User: A methionine sits on one helix of the target, a RelE/ParE family type II toxin from Roseburia inulinivorans, with acidic residues close by. How does this nanobody meet it?
Target: MFKIIFYEDKNGKCELQRYLIELKRKADNGNKNARINLNKIVAYIDMLEEMGTRIGEPITKHLYGEIWELRPQGNRILYAYYENDTFILLHHFKKKTRKTPKRELEKAVNNLQDYRERMEK
Starting nanobody: QVKLEESGGGLVQAGRSLRLSCAASEHLSRFKLMGWFRQAPGKERESVAVIVRGADEGSYADSVKGRFTISRDNAKKTLYLQMNSLKPEDTAVYYCAALPLSGSYSVSWGQGTQVTVSS

Predicted complex (target, then binder):
Amino acid sequence: MFKIIFYEDKNGKCELQRYLIELKRKADNGNKNARINLNKIVAYIDMLEEMGTRIGEPITKHLYGEIWELRPQGNRILYAYYENDTFILLHHFKKKTRKTPKRELEKAVNNLQDYRERMEK
Amino acid sequence: QVKLEESGGGLVQAGRSLRLSCAASEHLSRFKLMGWFRQAPGKERESVAVIVRGADEGSYADSVKGRFTISRDNAKKTLYLQMNSLKPEDTAVYYCAALPLSGSYSVSWGQGTQVTVSS
């Protein structure tokens, strides 16, 4: 079993948490698609927590270097392993193309670097 | 503890179809995710198809997209995997898996059913 950490920027803001809160609000107000979307994201994170990256497709896929991708339909969550059986969820975006855009990958890399600098100091 | 029992495996010629069933001891609404995994000799277990609670459609590994369909029958407490256009590369032991709604339980696994696809 792994530990899951949500990345927060230097101001304490977490884009993924904000997105999940908005999804829950819509789902609780009867939006069926928001409910299904929320359920997919939560289930995929829980599978990562349980099994790590060995789950494979369709749930997760390696992208580049240290960066992996959770693939809940319609969404992507970029994450990396960080010592002591921990995964850090670094960046979320809505899927609009088949390939992960380079800018989204760069954002996740930058967030991982920011996390390392703040936690090691 | 949930019990999962797979059936429907066997020996089949390439190009043919097979349907796997997974009978659960509990109502399927108690799971946030169910899925089919497979393990070929000498390889790690890999996911094949998953379906999330409340969703009408599953998600699939690229190697089986368009050929395999995951579905469930809540009244029968049964998860299915319809496998069409089978290839020798699909030869494996197929496992049913269920992740309960409660975070205090790990993934439950069935005992597996052998699927062998001959050329």

Advisor: Numbering each chain sequentially, that is the target's Met47, contacted by the binder's Leu33, Leu99 and Val107. All structures and binding effects here are computed, not measured, and may be mistaken.

User: What is the expected outcome of tyrosine in place of Leu33 with phenylalanine in place of Leu99?

Advisor: Probably far weaker binding, so the start remains the current lead. Both leucines rest on the target's Met47, and Leu33, in CDR1, also meets Ala43 and Tyr44. The mutant has no reliable modelled placement. The rings may crowd this patch, but neither can be blamed alone.

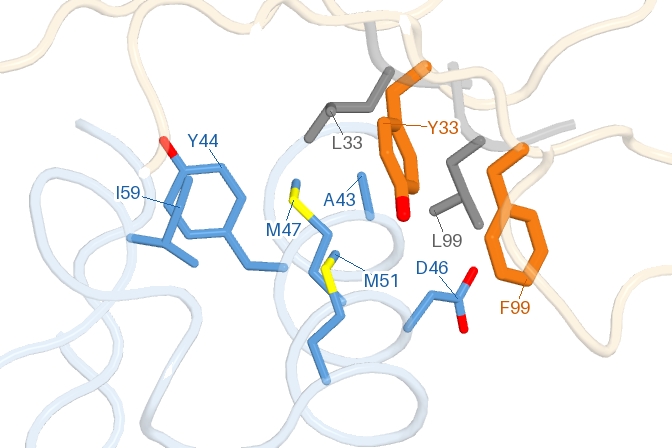
Tyrosine and phenylalanine in place of Leu33 and Leu99 near Met47, with old side chains gray, new ones orange and target residues blue. Throughout, dashed lines are the polar contacts of just the one model drawn; the text goes by what most predictions agree on, which may be fewer bonds.

User: Is binding gained or reduced with asparagine in place of Ser106?

Advisor: Neither, by prediction, and the current lead stays. This CDR3 serine grazes the target's Glu50; asparagine grazes Glu50 and Met1. The binder's Val50 loses contact with the target's Tyr44, at no evident cost.

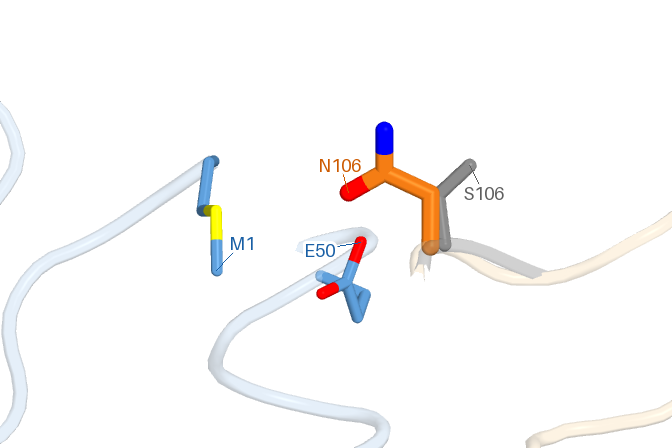
Asparagine in place of Ser106, with the target's Met1 and Glu50.

User: Does isoleucine in place of Ser59 tend to improve or spoil binding?

Advisor: It is predicted to spoil it badly, and is dropped. Ser59, in CDR2, lies against the target's Pro58, while the mutant cannot be placed with confidence. A bulky, branched side chain may not fit beside that loop.

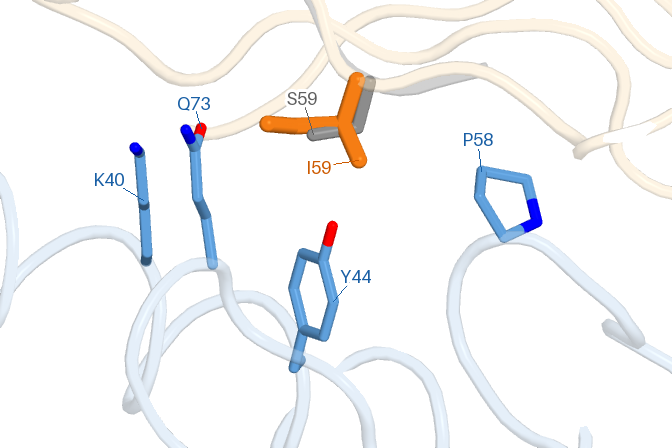
Isoleucine in place of Ser59, near the target's Tyr44 and Pro58.

User: With phenylalanine in place of Ser106, does the nanobody bind more or less avidly?

Advisor: Less avidly, the prediction suggests, so serine stays. Either residue only brushes the target's Glu50, so the contacts do not explain the loss.

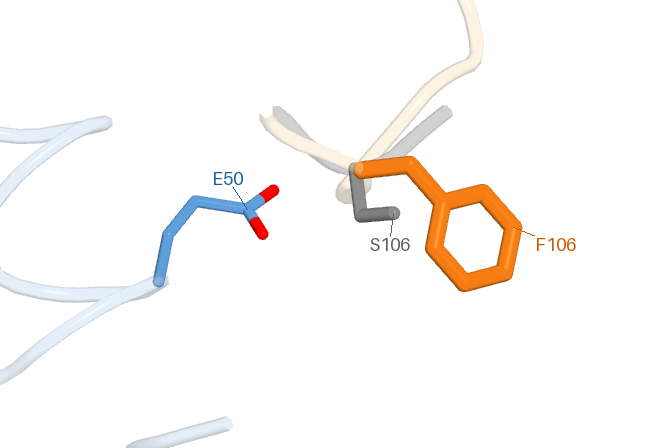
Phenylalanine in place of Ser106, beside the target's Glu50.

User: Does arginine in place of Gly103 reduce binding?

Advisor: No, predicted binding increases, and this becomes the current lead. The CDR3 glycine has no lasting contact, whereas arginine forms salt bridges with the target's Asp46 and Glu49. Its long, positive side chain suits carboxylates one helical turn apart.

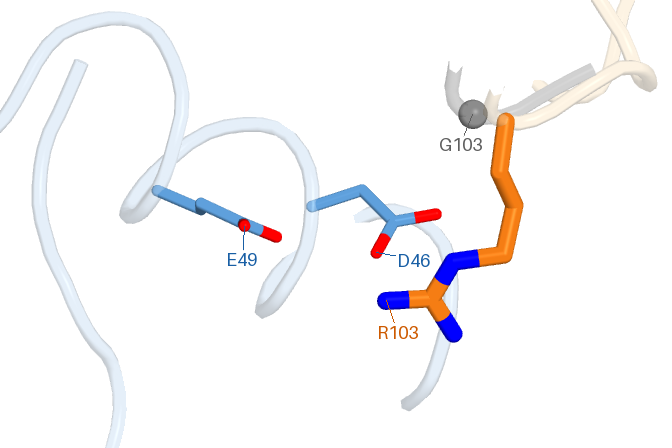
Arginine in place of Gly103, with the target's Asp46 and Glu49.

User: What should I expect from tryptophan in place of Leu99 plus methionine in place of Val107?

Advisor: Probably diminished binding, so neither is kept. Tryptophan still meets the target's Met47 and adds a hydrogen bond to Glu50, and the binder's Lys32 gains packing on Asp46. But where valine sits against Met47 and Glu50, methionine only skims Glu50. That lost packing may outweigh the gains, though this step cannot separate the mutations.

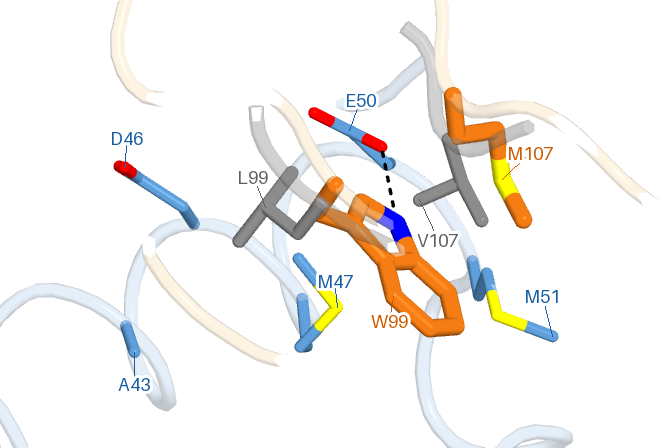
Tryptophan and methionine in place of Leu99 and Val107, near the target's Met47 and Glu50.

User: Is binding gained or lost with leucine in place of Val107?

Advisor: Gained, by prediction, making this the current lead. Leucine keeps valine's contacts with the target's Met47 and Glu50, reaches Met51, and adds a backbone hydrogen bond with Glu50. The binder's Lys32 and Leu99 also settle against Ala43 and Asp46 respectively. The longer hydrophobic side chain seems to fit the methionine surface better.

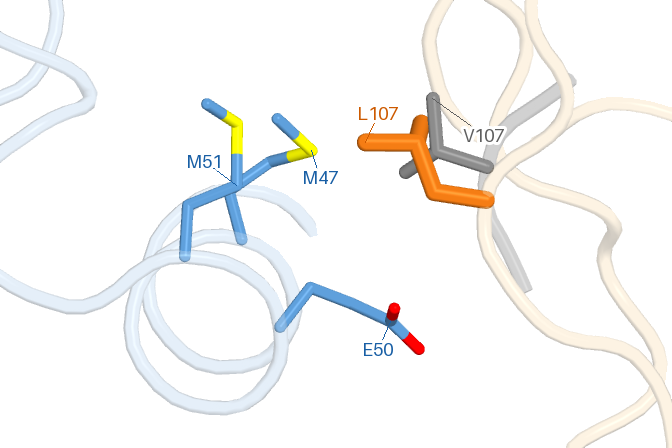
Leucine in place of Val107, with the target's Met47, Glu50 and Met51.

User: Does glycine in place of Asp56 help or harm binding?

Advisor: The prediction suggests neither, so aspartate stays. Neither residue at this CDR2 position holds a contact with the target, which plausibly explains the indifference.

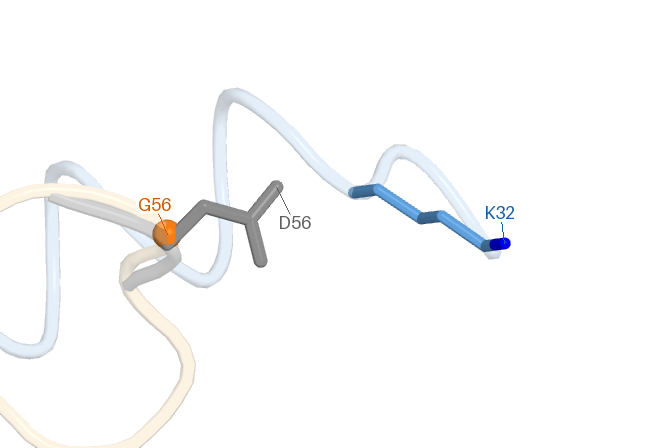
Glycine in place of Asp56, with the target's Lys32.

User: Is binding more or less avid with valine in place of Ser59?

Advisor: Less avid, as modelled, and the current lead stands. Valine still touches the target's Pro58, but the binder's framework loses its hold on Glu57: Ala61's packing and Asp62's backbone hydrogen bond both go. Like isoleucine, valine branches near the backbone and may push this loop away.

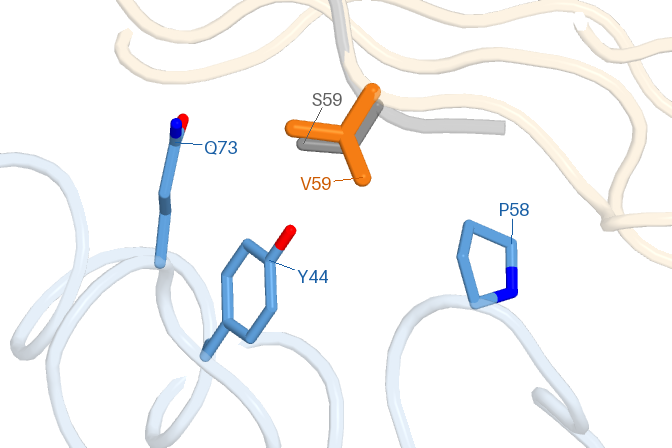
Valine in place of Ser59, near the target's Tyr44 and Pro58.

User: Does valine in place of Leu99 reduce binding?

Advisor: Yes, sharply in the prediction, so leucine stays. Leucine spans the target's Asp46, Met47 and Glu50; valine reaches only Met47. The binder's Phe37 picks up Met47, but its Val52 loses Asn39 and its Asp62 loses the hydrogen bond to Glu57. The shorter side chain may let the whole nanobody shift.

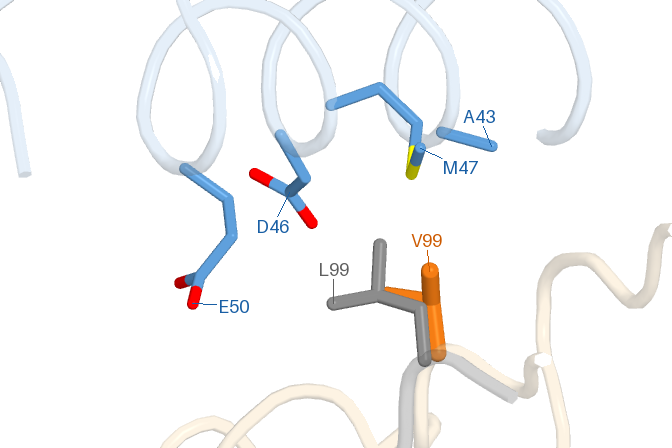
Valine in place of Leu99, with the target's Asp46, Met47 and Glu50.

User: What is the expected outcome of glutamate in place of Gly54 with arginine in place of Tyr105?

Advisor: Probably improved binding, and both enter the current lead. Glycine, in CDR2, hardly touches the target's Ile36, while glutamate forms a salt bridge with Arg35, although the binder's Arg53 loses its backbone hydrogen bond to Asn39. Position 105 has no stable contact before or after. The charge pair is the likelier cause, but neither mutation is tried alone.

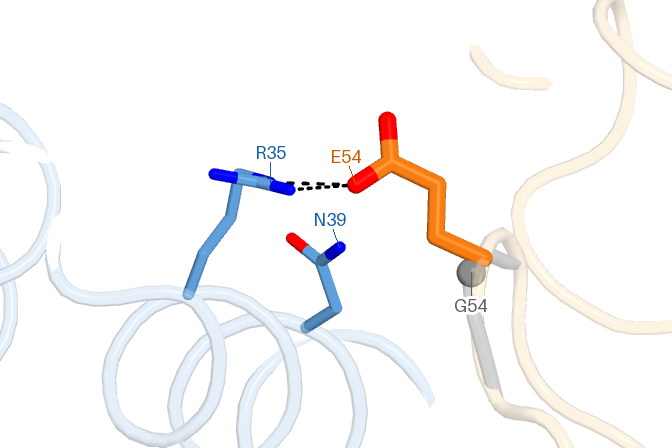
Glutamate in place of Gly54, with the target's Arg35 and Asn39.

User: Is binding gained or reduced with histidine in place of Val52?

Advisor: Greatly reduced, by prediction, so it is discarded. Histidine keeps valine's contacts with the target's Asn39 and Lys40, and the binder's Glu54 and Phe37 gain others. However, its Leu33 leaves Ala43 and Tyr44, and its Leu99 leaves Asp46. The larger ring may lever the binder off the central helix.

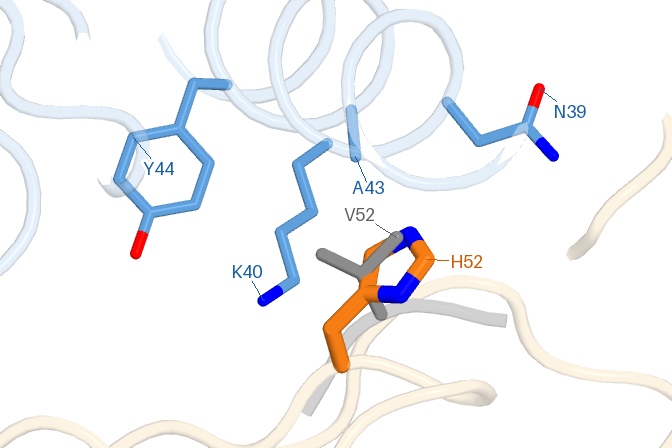
Histidine in place of Val52, near the target's Asn39, Lys40 and Tyr44.

User: Does tryptophan in place of Leu107 tend to improve or spoil binding?

Advisor: It is predicted to spoil it severely, leaving the current lead unchanged. Tryptophan touches the target's Met47 and Glu50 but gives up Met51 and the backbone hydrogen bond. The binder's Leu99 also loses Asp46 and Met47, suggesting that the ring displaces its neighbor.

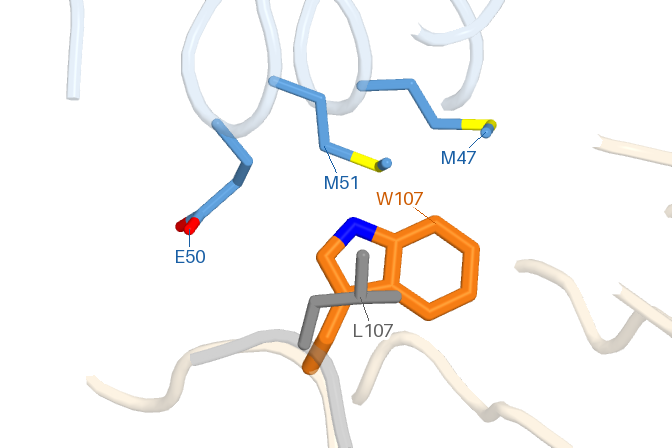
Tryptophan in place of Leu107, with the target's Met47, Glu50 and Met51.

User: With threonine in place of Ser106 and lysine in place of Leu107, is binding more or less avid?

Advisor: Far less avid in the model, so neither is kept. Threonine loses serine's faint touch on the target's Glu50. Lysine still meets Glu50 and Met51 and forms a salt bridge with Glu50, but loses Met47 and the backbone hydrogen bond. The charge pair may be a poor trade for hydrophobic packing, though threonine could contribute.

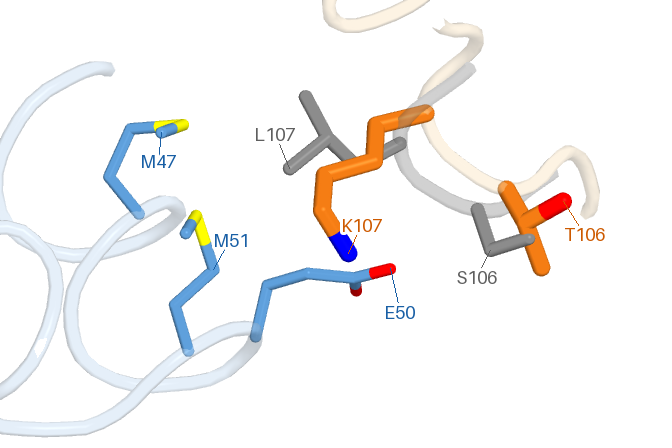
Threonine and lysine in place of Ser106 and Leu107, near the target's Met47, Glu50 and Met51.

User: Does asparagine in place of Ser106 reduce binding in the current lead?

Advisor: No, predicted binding holds, and serine stays. As before, a glancing contact with the target's Glu50 merely extends to Met1.

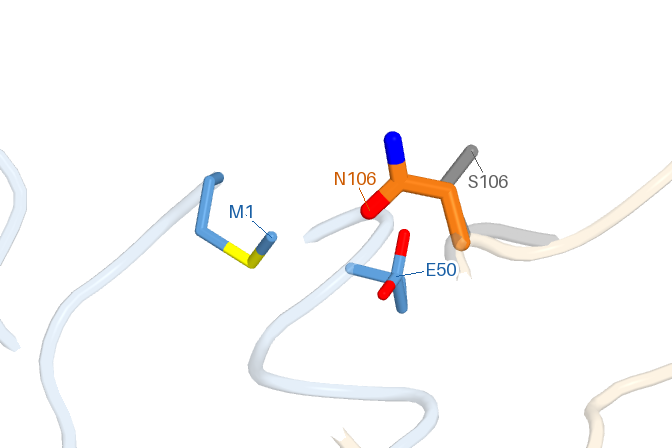
Asparagine in place of Ser106, beside the target's Met1 and Glu50.

User: What is expected from glutamine in place of Val52?

Advisor: Probably much weaker binding, so valine stays. Glutamine touches the target's Lys40 and Tyr44 and hydrogen bonds to the Lys40 backbone, but leaves Asn39, while the binder's Leu99 again loses Asp46. As with histidine, a larger polar residue seems to disturb packing elsewhere.

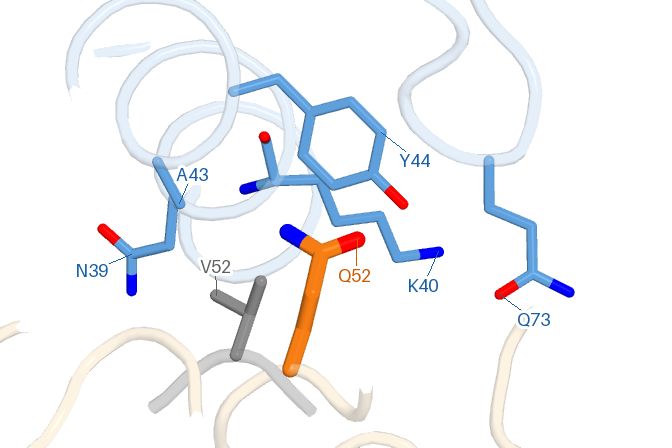
Glutamine in place of Val52, near the target's Asn39, Lys40 and Tyr44.

User: Which design comes out best overall?

Advisor: The one carrying Glu54, Arg103, Arg105 and Leu107. It is predicted to bind far better than the start, with a confidently modelled interface.
Final nanobody: QVKLEESGGGLVQAGRSLRLSCAASEHLSRFKLMGWFRQAPGKERESVAVIVREADEGSYADSVKGRFTISRDNAKKTLYLQMNSLKPEDTAVYYCAALPLSRSRSLSWGQGTQVTVSS

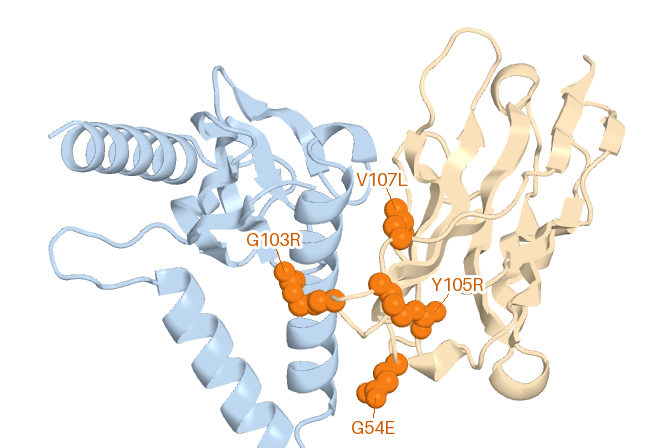
The final complex, with the target pale blue, the binder pale orange and side chains that differ from the start as orange spheres.

User: What does this target want from a binder?

Advisor: The predictions favor medium-sized aliphatic side chains around the target's Met47, with leucines at binder positions 33, 99 and 107. The binder's Phe37 and Trp109 cover Met51, and its Val50 meets Tyr44 and Ile59, though these are never varied.

Around that core they favor complementary charges: the binder's Lys32 and Arg103 facing Asp46, with Arg103 also reaching Glu49, and probably its Glu54 facing Arg35. The binder's Val52 and Ser59 are best kept compact, and its Ser47 and Asp62 supply hydrogen bonds to the target's Ile55 to Glu57 stretch.

They disfavor shortening the binder's Leu99, tryptophan at 107, phenylalanine at 106, branching at 59 and larger polar residues at 52. Above all, they argue against buying a new hydrogen bond or salt bridge at the expense of packing on the Met47 helix.